Variants of a helical minibinder against IalB

This site on invasion associated locus B (IalB) protein from Rhodobacterales mixes exposed hydrophobic side chains with acidic and basic ones across strands and loops. A binder must cover the nonpolar patches without burying charges that lack a partner.

Target sequence: MNFRFSIRSALSAITLCMASFVNAQQSEQNAADSLSLGLNIEVPNIGQPYIAERIGDWSMRCIRSENGRVPCELFQLLVNNEGNPLSEIMVFPLPQGQAAIAGATIIVPLKTLLTARMTIGFDAEITKSYPYSFCTEIGCIARIGLTEDDIALMKAGDQSVITIRHMDAPNKALNLNLSLSGFTAGFNKILNQ

Starting 83-residue minibinder: MSEKEIKELASAMQDFLDLYKKDKNLSKYSVFRNFFFLMERYAYSRGFLVSGDAFLEFFKEFADIKNKTEEDFYEFFKKNFLR

Structure prediction before any mutation:
């Protein structure tokens, strides 16, 4: 359905007419059936994930809960060289007194070759290898610890490369680009939450 | 986790399941991705690392979520997360 056809010809002045669109459709049925009514992003539904803030190429993703604290995480979709999202990474702080100061959970597609492990190139010289933990319907999952030095490299760099391999093409590396734009600001925010 | 914390997590799981039942555009993948996020992040924020076996058991037990209730989440977490 394309009601926007006639609106687009006068786009700059009519952008505000979205409010009349809601009023003209007094039928709340139509808004619920065809369009979301929209919610204040500061007060999402209980149990719903939401993006609280975008920080460079990272997002602070949270889940609304009235019963307890659910800490937010830094989130990024990981894309292949063609720009298609294939994976995701979540970064969160760890309790003090451990070698790792942050954890990361990385979800990759099913049929990822697990014996090849995951590698992360933090910069041109530092590359580390990590095992996968398990696979479920949502993908294969690596749970990794990030040391203070790892975080320092991520704060200083522009990009990291995560490398995986598909079981059907074990000799072909699949490189996923991890943008570090906004990482410093985002990481400091999840530390202070 | 304490029994109070387990009840809180079960309530949050049920709230998202209720949202899924209302929003026909949410995929099963999205639902289980959010369940994974809730369990991992909430449990970890309380000092509890959910094991891979517990996740695999959860996805098997809750593969058909149409008839699951908050009590089903609570009993699962009581069995697997209670200290």
């Amino acid at each position: 359905m394309n009601f926007r056809f006639s609106i687009r010809s006068a786009l700059s002045a009519i952008t505000l007419c979205m409010a009349s669109f809601v009023n003209a459709q007094q039928s709340e049925q139509n808004a619920a059936d065809s369009l979301s009514l929209g919610l204040n992003i500061e007060v999402p539904n209980i149990g719903q994930p939401y993006i609280a803030e975008r920080i460079g190429d990272w997002s602070m993703r949270c889940i609304r809960s009235e019963n307890g604290r659910v800490p937010c995480e830094l989130f990024q979709l990981l894309v292949n060289n063609e720009g298609n999202p294939l994976s995701e990474i979540m970064v969160f702080p760890l309790p003090q007194g451990q070698a790792a100061i942050a954890g990361a959970t990385i979800i990759v597609p099913l049929k990822t070759l697990l014996t090849a492990r995951m590698t992360i190139g933090f910069d041109a010289e530092i590359t580390k290898s990590y095992p996968y933990s398990f696979c479920t319907e949502i993908g294969c999952i690596a749970r990794i610890g990030l040391t203070e030095d790892d975080i320092a490299l991520m704060k200083a760099g522009d990009q990291s490369v995560i490398t995986i391999r598909h079981m059907d093409a074990p000799n072909k590396a699949l490189n996923l680009n991890l943008s570090l734009s906004g990482f410093t600001a985002g990481f400091n925010k999840i530390l202070n939450q | 986790m304490s029994e109070k914390e387990i009840k809180e997590l079960a309530s949050a799981m049920q709230d998202f399941l209720d949202l899924y039942k209302k929003d026909k555009n949410l995929s099963k993948y999205s639902v289980f991705r959010n369940f994974f996020f809730l369990m991992e992040r909430y449990a970890y924020s309380r000092g509890f690392l959910v094991s891979g076996d517990a996740f695999l058991e959860f996805f098997k037990e809750f593969a058909d979520i149409k008839n699951k209730t908050e009590e089903d989440f609570y009993e699962f977490f009581k069995k697997n997360f209670l200290r």

All structures and binding effects described here were computed, and none was measured in a laboratory. Each variant was made from, and compared with, the current lead.

1. Gly52 to Asp gave a predicted gain and was carried forward. On binder helix 3, glycine had only grazed target Phe134. Aspartate lay against that ring, hydrogen-bonded to target Ser133 and formed a salt bridge with target Arg143. Supplying a carboxylate for these two polar groups probably accounted for the gain.

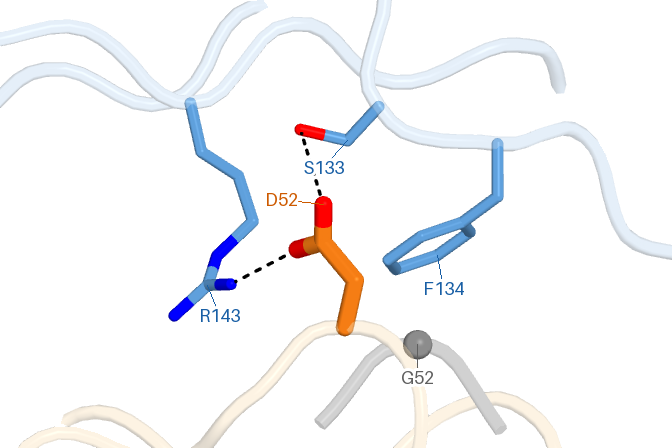
Gly52 to Asp is shown with target Ser133, Phe134 and Arg143, with the old residue gray, the new orange and the target blue. These views use one predicted model apiece and draw its polar contacts as dashes; some don't hold up in repeat predictions, and the text doesn't count them.

2. Phe16 to Val scored far above the current lead and replaced it. This helix 1 position kept its contact with target Gly47 and gave up Pro49, while binder Ser11 and Asp15 both reached target Asn67. The smaller side chain may have let the helix settle against the target loops.

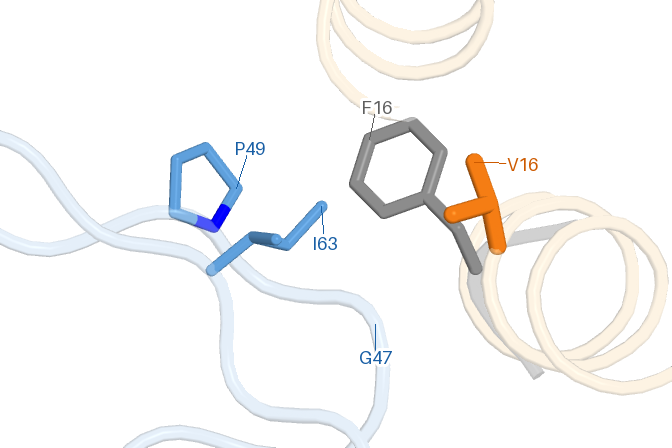
Phe16 to Val is shown beside target Gly47, Pro49 and Ile63.

3. With Phe36 to Leu, Tyr44 to Phe and Phe59 to Asn, predicted affinity was much lower. Leu36 traded target Thr105, Ile138 and Ile141 for Ile107. Phe44 lacked the hydroxyl to bond with target Arg143, and Asn59 lost nearly all packing on the target's Thr136–Ile138 loop. The three effects could not be separated.

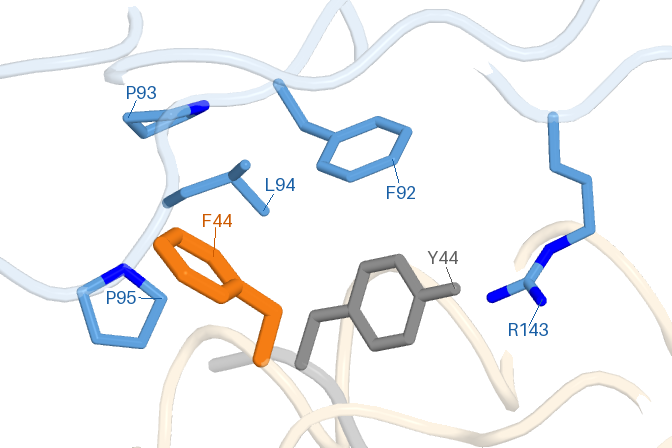
Tyr44 to Phe appears with target Phe92, Leu94 and Arg143.

4. Asp15 to Lys caused a large predicted loss. Lysine still touched target Ile46 but exchanged the hydrogen bond to target Asn67 for a salt bridge with Glu66. The binder shifted, and its Arg33 parted from target Glu73 and Met90. The new charge pair apparently could not offset that disruption.

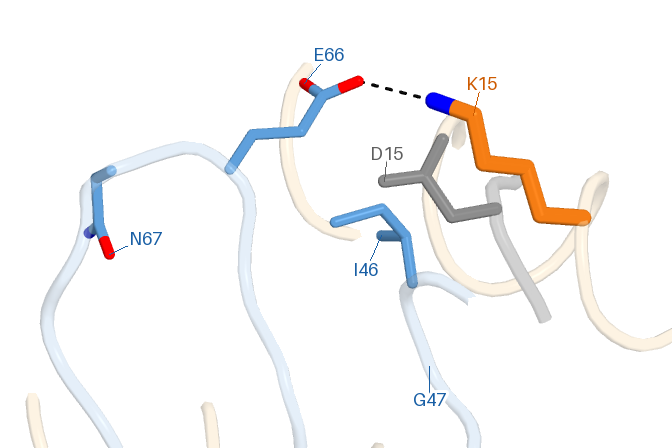
Asp15 to Lys is drawn with target Ile46, Glu66 and Asn67.

5. Arg33 to Ile, Phe36 to Tyr and Leu49 to Met made a poorer predicted binder. On helix 2, Ile33 touched target Ile138 but could not replace arginine's salt bridges to target Glu73 and Glu88, a plausible cost. Tyr36 also lost target Ile138, while Met49 stayed against target Pro95.

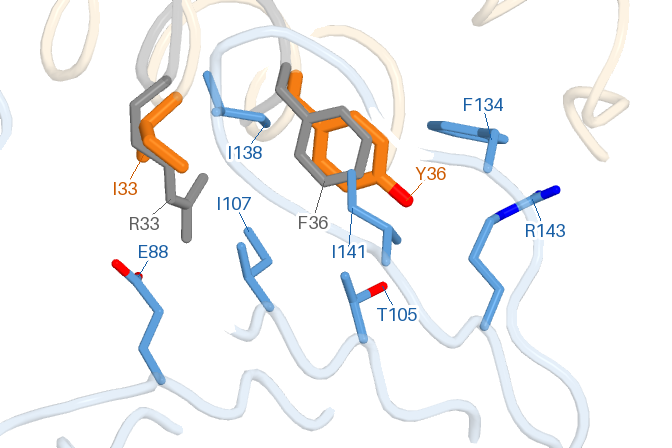
Arg33 to Ile and Phe36 to Tyr appear with target Glu88, Thr105, Ile138 and Ile141.

6. Phe37 to Tyr was predicted to be harmless, scoring about level with the current lead, and was not kept. The helix 2 ring retained most of its packing, including target Ile63 and Glu73. New hydrogen bonds to the backbone of target Arg61 and Pro71 perhaps only repaid the cost of removing water from the hydroxyl.

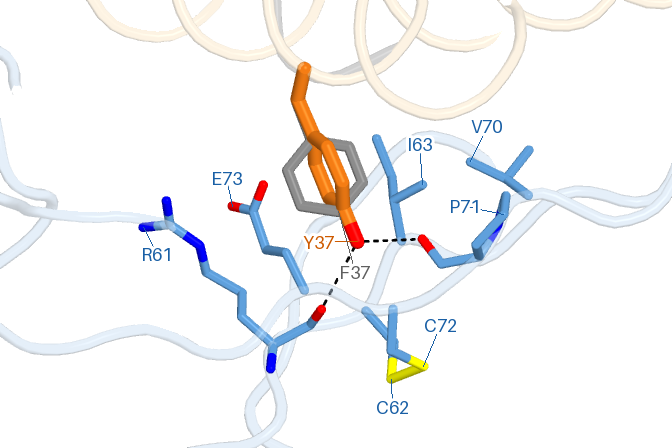
Phe37 to Tyr is shown among target Arg61, Ile63, Pro71 and Glu73.

7. Phe36 to Met, Tyr42 to Trp and Asp52 to Asn scored below the current lead. Met36 retained only target Ile141, and Trp42 touched target Val70 instead of Gly68. Neutral Asn52 reduced the salt bridge with target Arg143 to a hydrogen bond and lost Ser133. This fitted a preference for negative charge there, without isolating it.

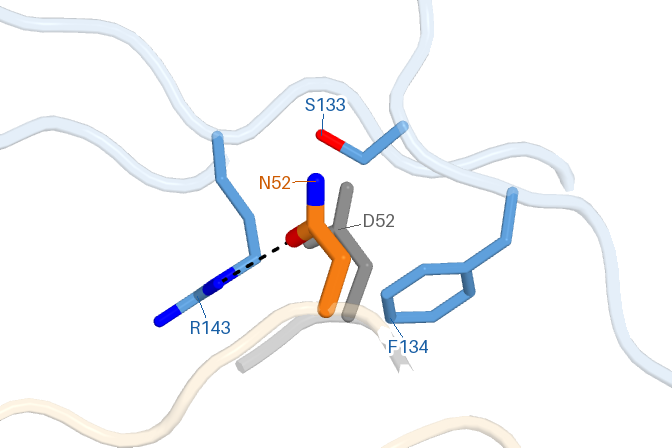
Asp52 to Asn is drawn beside target Ser133, Phe134 and Arg143.

8. Val16 to Ile was predicted to be harmful. Both residues touched target Gly47, but with isoleucine, binder Glu8, Ser11 and Asp15 all lost target Asn67. Even one extra carbon seemed enough to unsettle helix 1.

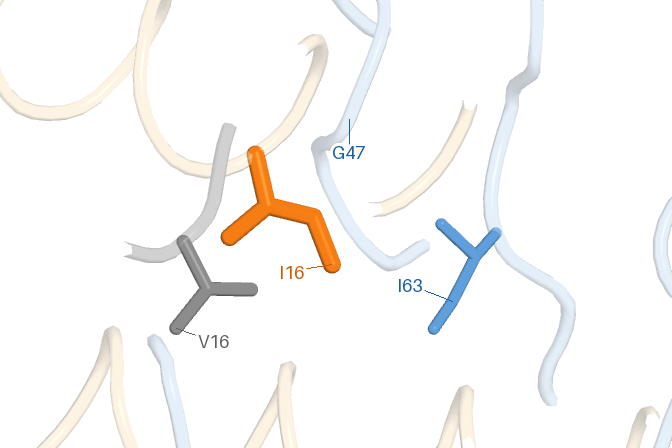
Val16 to Ile appears beside target Gly47 and Ile63.

9. Arg33 to Lys, Val50 to Gln and Phe59 to Gln lowered predicted affinity. Lys33 paired with target Glu88 alone, whereas arginine's broader charged group had also reached Glu73. The backbone at binder position 50 lost its hydrogen bond to target Arg143, and Gln59 bonded to target Glu137 but left Ile138. Any of these could have contributed.

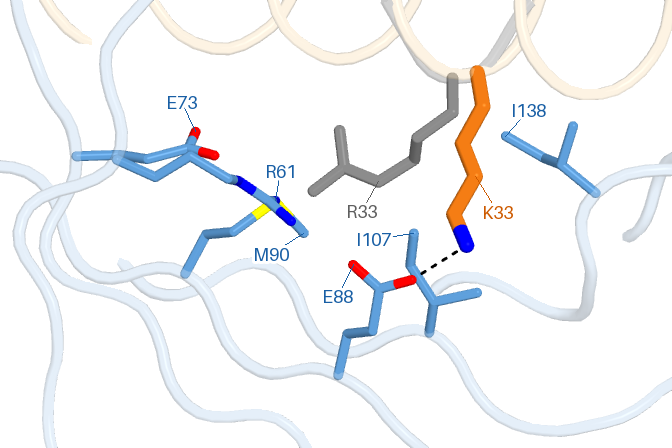
Arg33 to Lys is shown with target Glu73, Glu88 and Ile138.

10. Ser11 to Asn, Val16 to Tyr and Phe32 to His produced a much poorer predicted binder. Asn11 and His32 hydrogen-bonded to target Asn67 and Glu137, respectively, and Tyr16 extended to target Gln48. However, the binder moved, and its Arg33 lost target Glu73, Met90 and Ile107. Bulk at position 16 was a likely contributor, given variants 2 and 8.

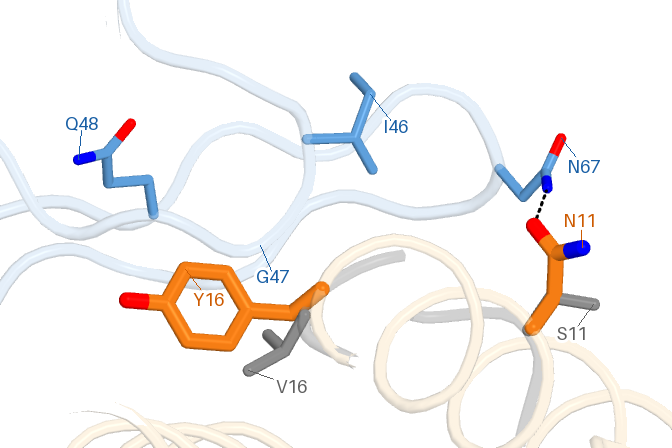
Val16 to Tyr and Ser11 to Asn appear with target Gly47, Gln48 and Asn67, with the old binder overlaid on the new pose.

11. Ser11 to Tyr, Asp15 to Thr and Phe37 to Gln gave a predicted loss. Tyr11 touched target Glu66 and Thr15 kept Ile46, but neither held Asn67. Gln37 hydrogen-bonded to target Glu73 while covering less of the neighbouring surface than the ring had. Either region may have been responsible.

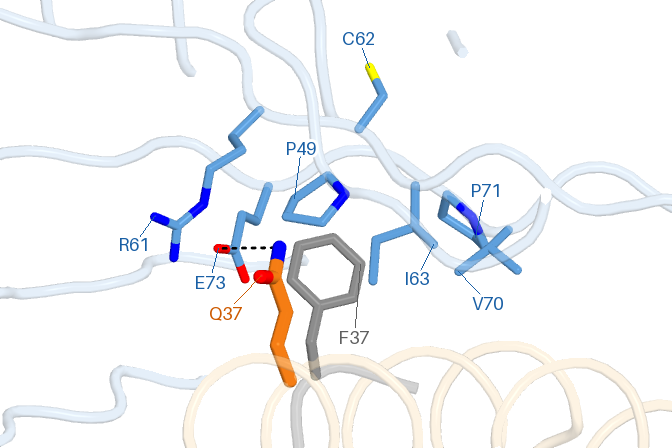
Phe37 to Gln is drawn among target Arg61, Ile63, Val70 and Glu73.

12. Asp15 to Phe scored far below the current lead. The ring lay against target Asn45 and Gln48, abandoning Ile46 and the hydrogen bond to Asn67. The binder was repositioned, and its Val16 left target Gly47, suggesting that a large nonpolar group did not fit the earlier arrangement.

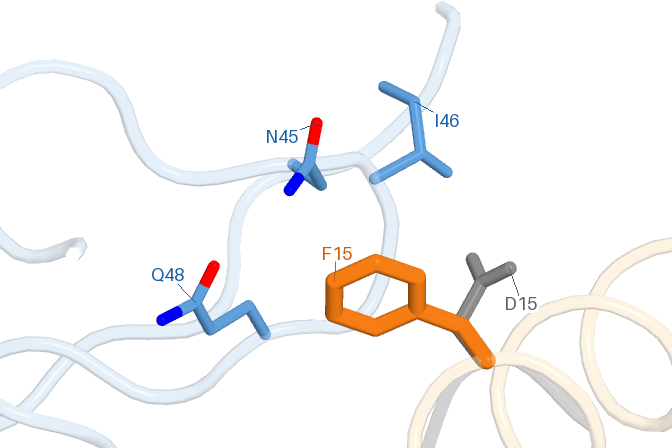
Asp15 to Phe appears with target Asn45, Ile46 and Gln48, with the old binder overlaid on the new pose.

13. For Phe32 to His, Tyr44 to Asp and Ser51 to Asp, predicted affinity was lower. His32 bonded to target Glu137, and Asp51, like serine, only brushed target Arg143. Short, charged Asp44 lost tyrosine's packing on target Phe92 and Leu94 and its bond to Arg143, and was probably ill suited to that hydrophobic patch.

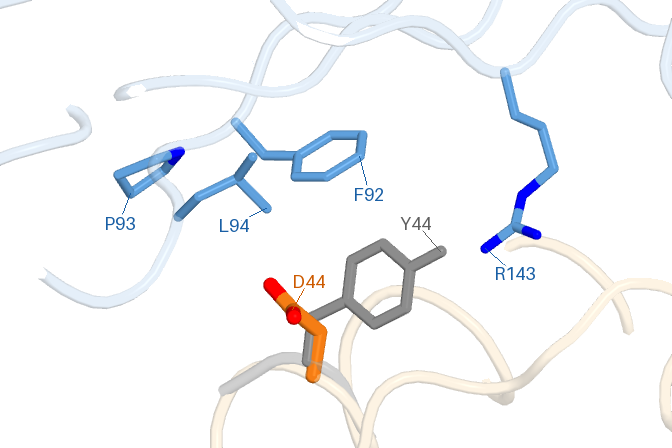
Tyr44 to Asp is shown near target Phe92, Leu94 and Arg143.

14. Asp15 to Ser was predicted to be harmful. Serine kept target Ile46 but made no hydrogen bond to Asn67, and binder Arg33 again lost target Glu73 and Met90. Small size and polarity thus seemed insufficient substitutes for the carboxylate.

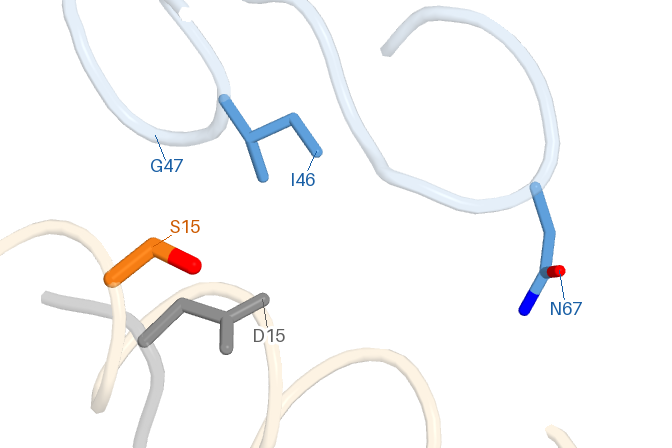
Asp15 to Ser is drawn with target Ile46, Gly47 and Asn67.

15. Phe37 to Leu made a poorer predicted binder. Leucine touched only target Met90, leaving the surface around Ile63 and Glu73, and binder Arg33 lost its salt bridge to target Glu73. With the tyrosine and glutamine results, this suggested a preference for a flat aromatic ring.

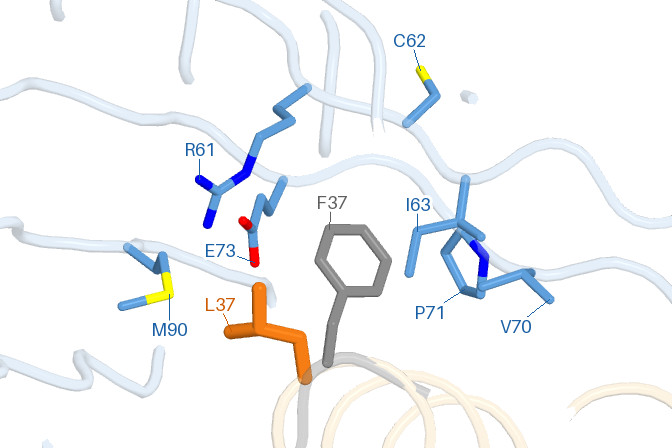
Phe37 to Leu appears among target Ile63, Glu73 and Met90.

16. Phe36 to Ile, Arg41 to Tyr and Arg46 to Asn raised predicted affinity and were kept. Tyr41 exchanged a salt bridge with target Glu73 and contact with Phe92 for packing on target Arg69, Pro71 and Gln193. Ile36 only skimmed the ring's former partners, and Asn46 lost the hydrogen bond to target Arg69's backbone. Binder Glu8 gained a salt bridge to that arginine. The new packing and reduced positive charge may have outweighed the losses, but no mutation was tested alone.

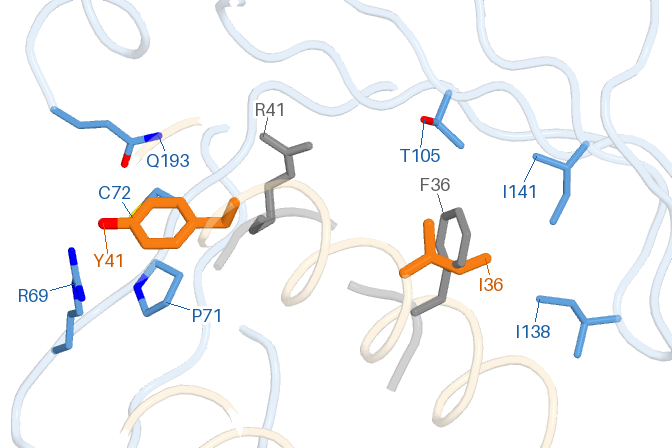
Arg41 to Tyr and Phe36 to Ile are shown with target Arg69, Pro71, Ile138, Ile141 and Gln193.

Variant 16 was the best overall, scoring far above the start with a confidently predicted interface. It carried Phe16 to Val, Phe36 to Ile, Arg41 to Tyr, Arg46 to Asn and Gly52 to Asp.

Final sequence: MSEKEIKELASAMQDVLDLYKKDKNLSKYSVFRNFIFLMEYYAYSNGFLVSDDAFLEFFKEFADIKNKTEEDFYEFFKKNFLR

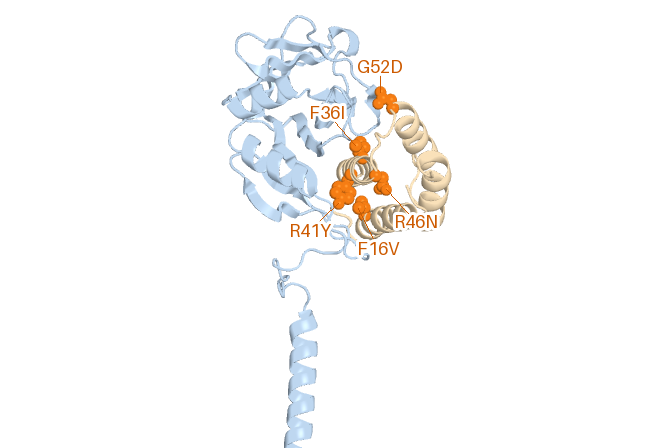
The final complex is shown with the target pale blue, the binder pale orange and side chains that differ from the start as orange spheres.

The predictions favored a binder with compact Val16 against target Gly47, Asp15 hydrogen-bonding to the target's Glu66–Asn67 loop, and acidic Asp52 facing target Ser133 and Arg143. On the central helix, they favored Phe or Tyr at position 37, over target Ile63 and Glu73. Combined mutations gave less direct support for binder Arg33 between target Glu73 and Glu88, Tyr41 on target Pro71, Tyr44 on target Phe92 and Phe59 by target Thr136. The changes predicted to be worth avoiding were enlarging position 16, replacing Asp15 and removing the ring at position 37, even when the replacement offered a new contact of its own.